# Redesigning a minibinder against a Chloroflexota lipoprotein

The target is a lipoprotein from Chloroflexota.

Target sequence: MYKGIGSLLLLLALAACQSGGDSPAMAVENYLRTRITGDETRLVALACRAREAEARTEAASFAPMNATIKALSCRADGSDGQYTVVACQGEMVTNYAGETRTWDLGARRFRTLQEDGRWKVCGFAR

Starting binder sequence: MDAEAGFAELLVVMFMEYDDDIVKLFAEMLEKFDEIVEESAKKGESLPDVFAKLYRVYEGFRKELDSDDVREKLADFFSLYVKYRLEKFR

Co-folded model of the target and the binder:
Amino acid sequence: MYKGIGSLLLLLALAACQSGGDSPAMAVENYLRTRITGDETRLVALACRAREAEARTEAASFAPMNATIKALSCRADGSDGQYTVVACQGEMVTNYAGETRTWDLGARRFRTLQEDGRWKVCGFAR
Amino acid sequence: MDAEAGFAELLVVMFMEYDDDIVKLFAEMLEKFDEIVEESAKKGESLPDVFAKLYRVYEGFRKELDSDDVREKLADFFSLYVKYRLEKFR
């Protein structure tokens, strides 16, 4: 009898492909690059469970901005309780309604934590 | 710049510049607004009835704020949401 080898391989492939960020810094870099695509499902998957609604709204808010990112680089920058704080460098350029703006990605820091062995973005820090 | 562009930019400013607790509160409110508008469109509810539902949610969030500056930001968001989103759905 032919067993569902495809189903087993699919499950294994999904598990292997469900890597979040390998580090707090990579989690934030992935989050910021995904945010400007406007893909709500992908951005929510990069957020901690407590911040899924905010991530959905954030993706929707950035979707129309025709944004690009320049020279993004993030690093772990201390802790705040269970959170690892991440600081970034780089710029986001938006082009919307005939206006071009440049935003400093280093103007704020990010909170991260692990959920199910994956680093997730879990809010903002000063 | 029209109301649509003003609201879109205000949302980005919120996520780029506002304190985390304010972002969380405003994003939660906006999600509830969108749910109300979507459901009301499916039911064919009148604009005054939809506005009344939105206003009750807005008032609930407004009452929890301590700062007049933050209350003013909330009022601006509500005004632009009504002007942009509610009119576009009806």

All structures here are predicted, and every effect on binding is computed from them rather than measured.

## Round 1: A5L+D76R

What do A5L in helix 1 and D76R in helix 4 do to the starting binder?

Result: Predicted binding is about the same, so the starting design remains the incumbent, the best so far. Ala5 rests against target Tyr96, whereas the larger leucine finds no stable partner. Position 76 makes no lasting target contact with either charge.

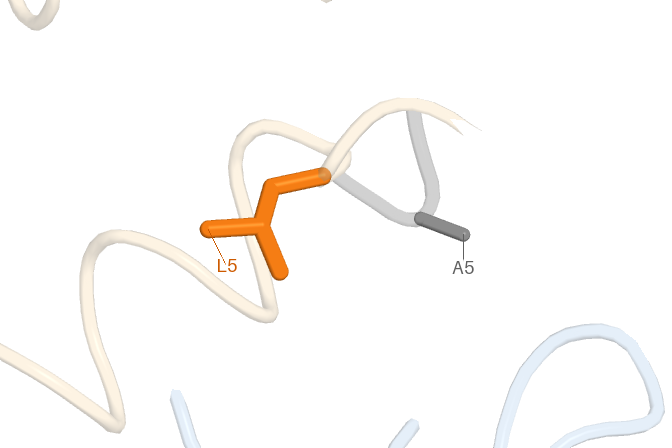
A5L, with the old binder overlaid on the new pose and no target residue near enough to draw; close-ups show old side chains in gray, new ones in orange and target residues in blue. These views use one predicted model apiece and draw its polar contacts as dashes; some don't hold up in repeat predictions, and the text doesn't count them.

## Round 2: L11S+Y18R+D19K+D20N

How does the binder respond to L11S in helix 1, Y18R+D19K in the following loop and D20N in helix 2?

Result: It is predicted to bind far worse, and the incumbent stays. Before the change, Leu11 touches target Ser61, Tyr18 makes a backbone hydrogen bond to target Arg108, and Asp20 forms salt bridges with target Arg51 and Arg111. The variant cannot be placed reliably. Removing acids and adding bases near these arginines probably creates repulsion, though no substitution is tested alone.

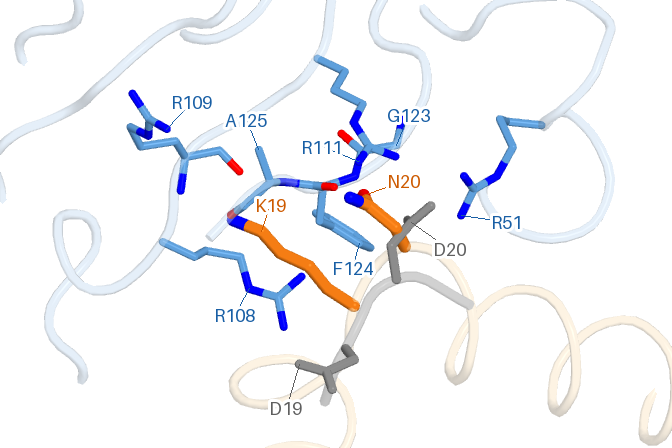
D20N+D19K overlaid on the earlier pose, near target Arg51, Arg108, Arg111 and Phe124.

## Round 3: V13Y

What happens when V13Y puts an aromatic ring on helix 1?

Result: Modelled binding is essentially unchanged, and the substitution is not kept. Valine and tyrosine both lie against target Trp103. The ring reaches no new partner, which suggests that this position tolerates extra bulk without profiting from it.

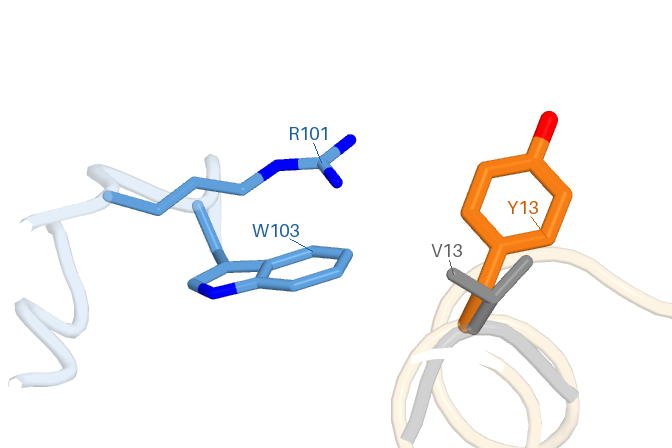
V13Y beside target Arg101 and Trp103.

## Round 4: M1Y+M16D+D20K+E31M

What comes of M1Y at the N terminus, M16D in helix 1 and D20K+E31M in helix 2?

Result: Far worse binding is predicted, leaving the incumbent in place. Met1 only grazes the target, but Met16 nestles against target Phe62, Met92 and Trp103, while Asp20 and Glu31 pair with target arginines. No dependable complex emerges for the variant. Burying a carboxylate among nonpolar groups and pointing lysine at arginines are both plausible costs, but their effects cannot be separated here.

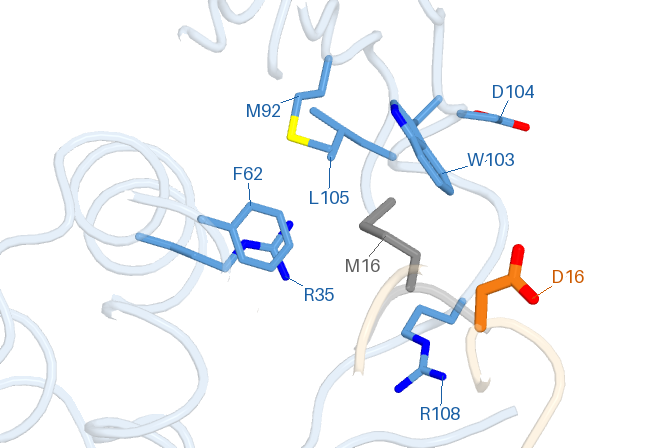
M16D overlaid on the earlier pose, among target Phe62, Met92, Trp103 and Arg108.

## Round 5: K24R+R85A

How does the design fare with K24R in helix 2 and R85A in helix 4?

Result: It is predicted to bind better and becomes the incumbent. Lys24 lies along target Arg51 and Glu54. Arginine keeps that packing and adds a salt bridge to target Glu54 and a hydrogen bond to the backbone of target Ala50. Its broad guanidinium group can serve several acceptors, which may outweigh the nearby positive charge of Arg51. Position 85 has no stable target contact, so K24R is the likelier contributor, though it is not isolated.

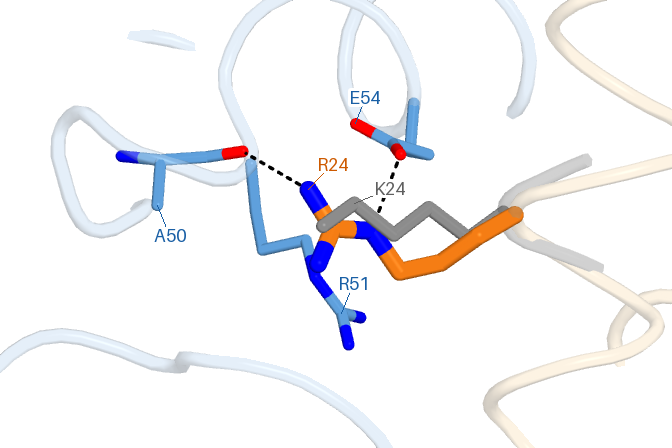
K24R with target Ala50, Arg51 and Glu54.

## Round 6: F77L

What is the effect of F77L in helix 4?

Result: The variant is predicted to bind worse, so Phe77 stays. Neither side chain holds a contact with the target, and the interface does not explain the loss. The ring may help support the binder's own fold.

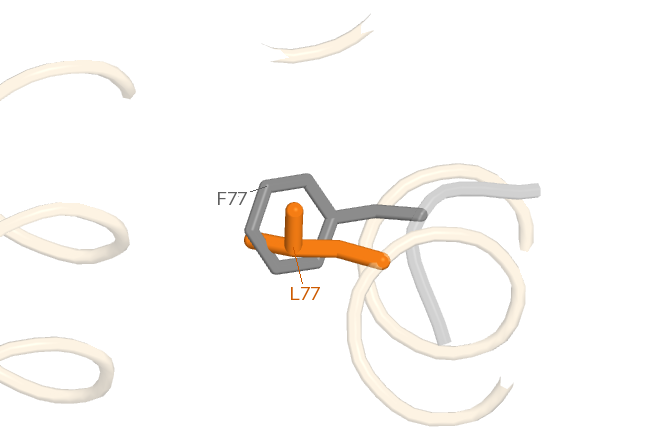
F77L, with no target residue close enough to draw.

## Round 7: A8R+V13T+R24K+E31K

What follows from A8R+V13T in helix 1 together with R24K+E31K in helix 2?

Result: Predicted binding stays about level, and the incumbent is retained. Arg8 keeps alanine's contact with target Tyr96 and also reaches target Pro64, while Thr13 meets target Trp103 as valine does. Lys24 gives up the links to target Ala50 and Glu54, and position 31 loses a faint touch on target Ala53. Elsewhere, binder Phe15 gains a backbone hydrogen bond to target Arg108. Gains and losses may cancel.

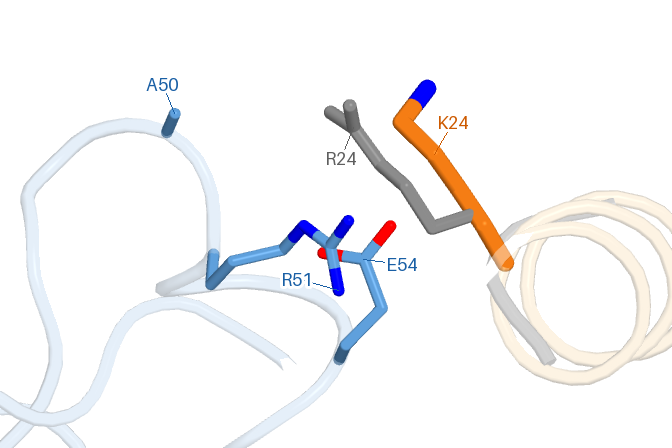
R24K beside target Ala50, Arg51 and Glu54.

## Round 8: A27V

What does a branched side chain do at A27V in helix 2?

Result: Better binding is predicted, and Val27 is carried forward. In the incumbent, Ala27 only brushes target Glu54; valine sits against Ala53, Glu54 and Thr57 on a target helix. Its added methyl groups appear to fill a gap between the helices. Even polar residues such as glutamate and threonine offer carbon surfaces for this kind of packing.

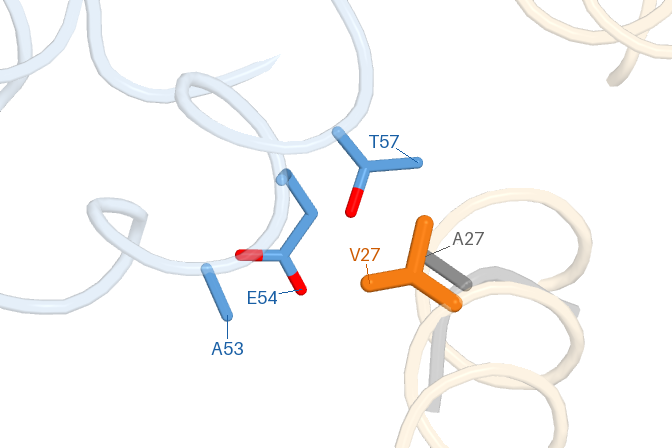
A27V with target Ala53, Glu54 and Thr57.

## Round 9: R56A

How does R56A, in the binder's helix 3, affect the design?

Result: It makes little difference to computed binding and is not adopted. Binder position 56 has no lasting target contact as arginine or alanine, consistent with a side chain that the interface does not need.

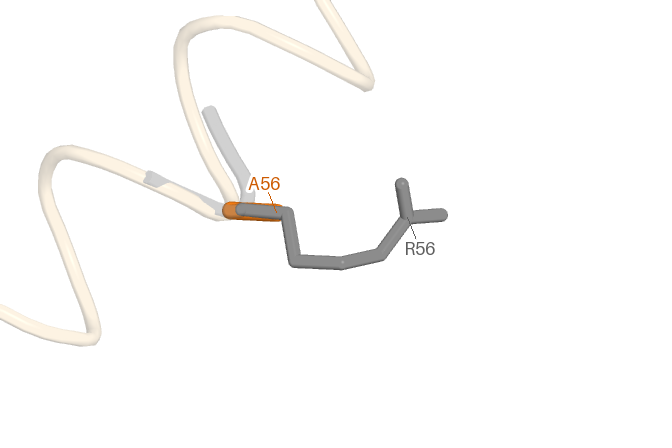
Binder substitution R56A, with no target residue within drawing distance.

## Round 10: A5L+A8K

What happens when A5L+A8K lengthens two side chains early in helix 1?

Result: The pair is predicted to bind far worse, and the incumbent stands. Both alanines rest on target Tyr96. The variant adopts a different pose, in which Leu5 makes a backbone hydrogen bond to that tyrosine and Lys8 has no stable partner. A5L was tolerated in round 1, so the cause may lie in the combination or its new background; neither substitution can be blamed alone.

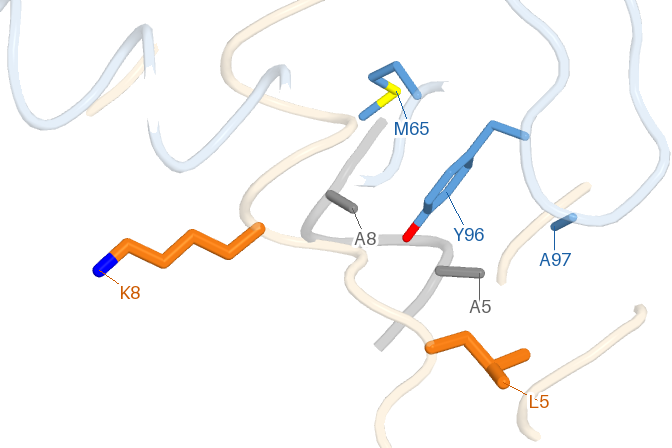
A5L+A8K near target Met65, Tyr96 and Ala97.

## Round 11: V12M+V13I+M16H+Y18E

Where do V12M+V13I+M16H in helix 1 and Y18E in the loop leave the binder?

Result: It is expected to bind far worse, so none is kept. In the incumbent, Val12, Val13 and Met16 together cover target Phe62, Met65, Met92 and Trp103, and Tyr18 has its backbone hydrogen bond to target Arg108. The variant's position on the target is uncertain. Polar histidine may suit this greasy patch poorly, and methionine may crowd valine's place, but the individual effects are unknown.

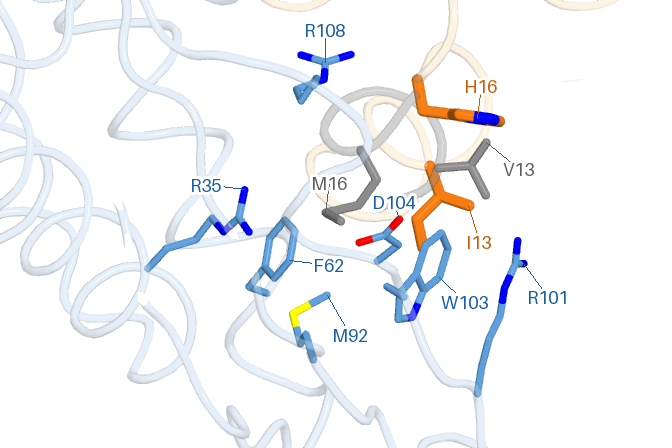
M16H+V13I overlaid on the earlier pose, with target Phe62, Met92, Arg101 and Trp103.

## Round 12: E4H+E17L

What if E4H+E17L replaces a glutamate near each end of helix 1?

Result: Predicted binding is worse, and both glutamates remain. His4 turns a glancing contact with target Tyr96 into a backbone hydrogen bond. Leu17 makes a backbone hydrogen bond to target Arg108 but cannot reproduce the salt bridge between Glu17 and target Arg101. Losing that charge pair is a reasonable, unproven explanation.

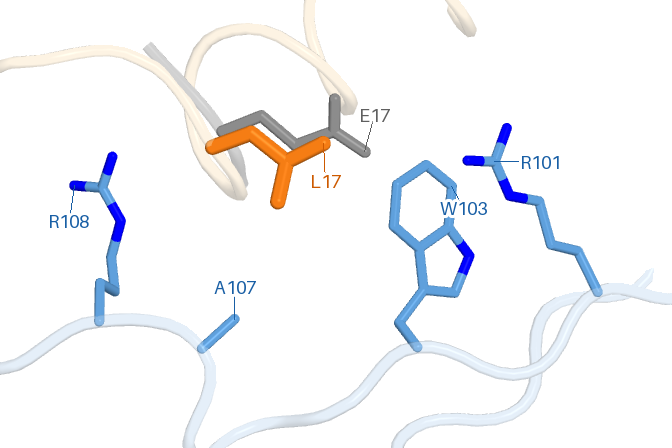
E17L with target Arg101, Trp103, Ala107 and Arg108.

## Round 13: A8K+E9R+E31V+D34E

How do A8K+E9R in helix 1 and E31V+D34E in helix 2 play out?

Result: The variant is predicted to bind better, and all four substitutions enter the incumbent. Glu9 only skims target Met65 and Tyr96. Arg9 hydrogen-bonds to the backbone of target Tyr96 and Ala97, lies against Tyr96 and forms a salt bridge with target Glu99. Lys8 retains alanine's contact with Tyr96, so lysine here can be accommodated despite round 10. Val31 and Glu34 have no stable target partners, and binder Glu17 takes over from Val13 against target Trp103. The contacts point to E9R as the main gain, without isolating it.

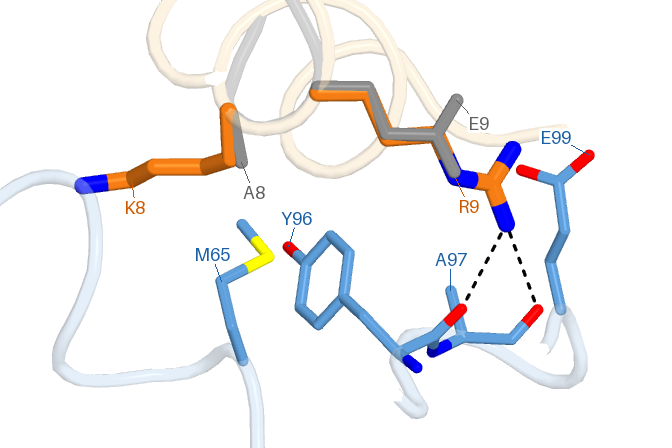
E9R+A8K with target Met65, Tyr96, Ala97 and Glu99.

## Round 14: A3S+K8S+R9E+M14I

What does A3S+K8S+R9E+M14I, all within helix 1, do to the design?

Result: Worse binding is predicted, and the incumbent holds. Glu9 still touches target Tyr96, but loses arginine's hydrogen bonds and sets a negative charge beside target Glu99. Ser8 shifts from Tyr96 to target Ser61 and Pro64, while Ser3 and Ile14 make no lasting contact. Binder Phe15 and Asp20 also lose some packing. This fits a preference for positive charge at position 9, although the other substitutions may contribute.

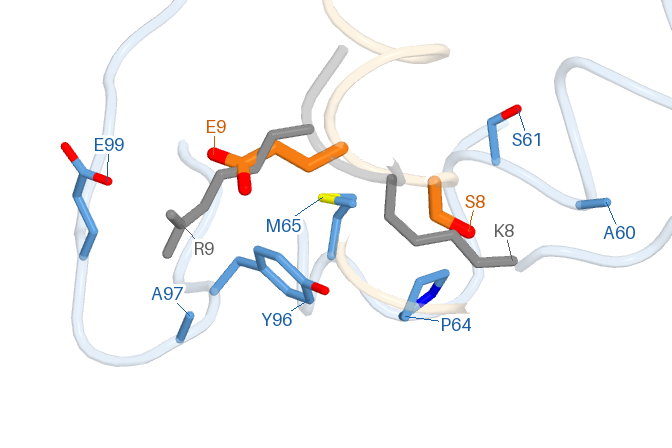
R9E+K8S with target Ser61, Pro64, Tyr96 and Glu99.

## Round 15: V12R+E17D

How does the binder take V12R+E17D in helix 1?

Result: It is predicted to bind far worse, and the pair is dropped. Val12 normally sits against target Phe62, Met65 and Trp103, and Glu17 reaches target Arg101 and Trp103. The variant yields no trustworthy arrangement. A long, charged arginine probably fits badly in valine's nonpolar site, and the shorter aspartate may also struggle to reach its partner.

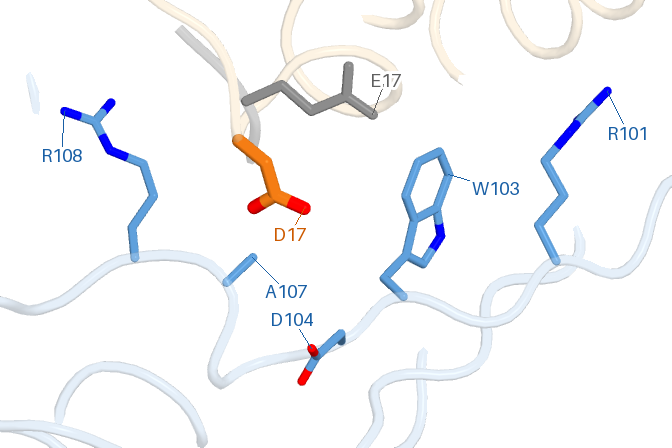
E17D near target Arg101, Trp103 and Arg108.

## Round 16: F15K

What comes of exchanging a ring for a charged chain with F15K in helix 1?

Result: This single substitution makes predicted binding far worse, so Phe15 stays. The ring spans target Thr57, Glu58, Ser61, Phe62 and Phe124. Lysine keeps most of these neighbors and hydrogen-bonds to Thr57, but loses Phe124 and the backbone hydrogen bond to target Arg108. Binder Asp20 also loses its salt bridge to target Arg111, and binder Val23 comes away from Phe124. The ring therefore seems to seat the surrounding interface as well as fill its own site.

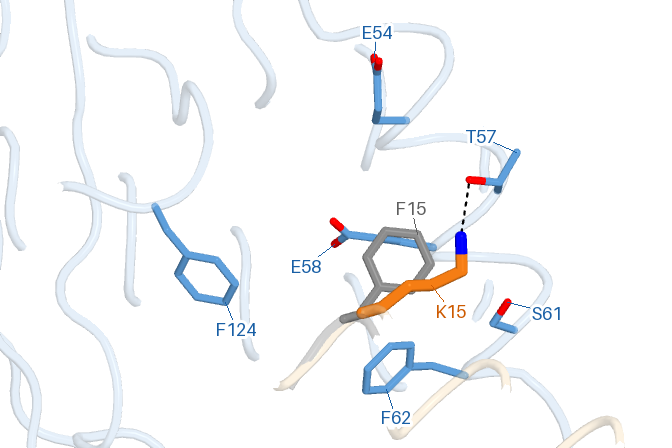
F15K among target Thr57, Glu58, Ser61, Phe62 and Phe124.

## Round 17: A5I+K8L+R9I+Y18D

What is the effect of A5I+K8L+R9I in helix 1 with Y18D in the loop?

Result: Far worse binding is predicted, and the incumbent is unchanged. Ala5, Lys8 and Arg9 all gather around target Tyr96, and Tyr18 makes its backbone hydrogen bond to target Arg108. The variant has no reliable placement from which to read new contacts. Isoleucine cannot supply arginine's salt bridge or side-chain hydrogen bonds, but crowding near Tyr96 or the loss of the Tyr18 ring could matter too.

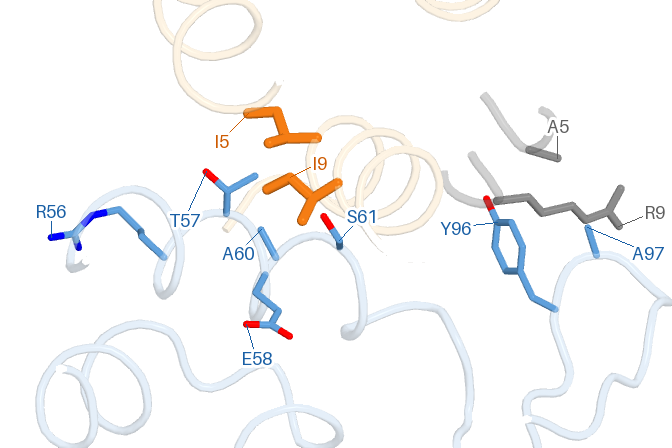
R9I+A5I overlaid on the earlier pose, with target residues including Ser61, Tyr96 and Ala97.

## The resulting design

The best design overall is the incumbent from round 13, carrying A8K+E9R+K24R+A27V+E31V+D34E+R85A. It is predicted to bind far better than the start, and its interface is modelled with confidence.

Final sequence: MDAEAGFKRLLVVMFMEYDDDIVRLFVEMLVKFEEIVEESAKKGESLPDVFAKLYRVYEGFRKELDSDDVREKLADFFSLYVKYALEKFR

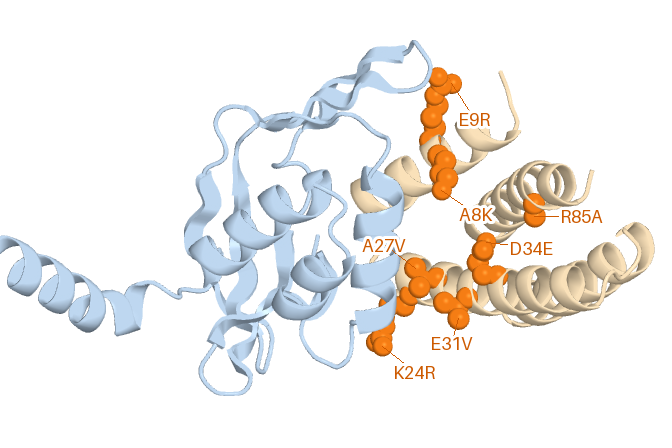
The whole final complex, with the target pale blue, the binder pale orange and side chains that differ from the start as orange spheres.

## What does this target want from a binder?

The predictions favor a nonpolar center on binder helix 1: compact Val12, aromatic Phe15 and flexible Met16, covering target Phe62, Met65, Met92, Trp103 and Phe124, with help from Val23 on helix 2. Further along helix 2, valine is preferred to alanine at position 27, against target Ala53, Glu54 and Thr57. Phe15 and Val27 have the cleanest support, each from a single substitution.

Around this center, the predictions favor complementary charges. Binder Glu17, Asp19 and Asp20 face target Arg101, Arg126 and the Arg51 and Arg111 pair, respectively. Binder Arg9 and Arg24 reach target Glu99 and Glu54. These preferences are inferred from contacts and grouped substitutions, so they are less certain. Binder positions 8 and 13 accept several kinds of side chain.

The predictions argue against charged or polar residues at binder positions 12, 15 and 16, and against removing the acids at 17, 19 and 20. Binder Tyr18 is prudent to keep, since every variant replacing it is predicted to bind far worse, though always alongside other changes. They also favor retaining binder Phe77, even though it holds no contact with the target.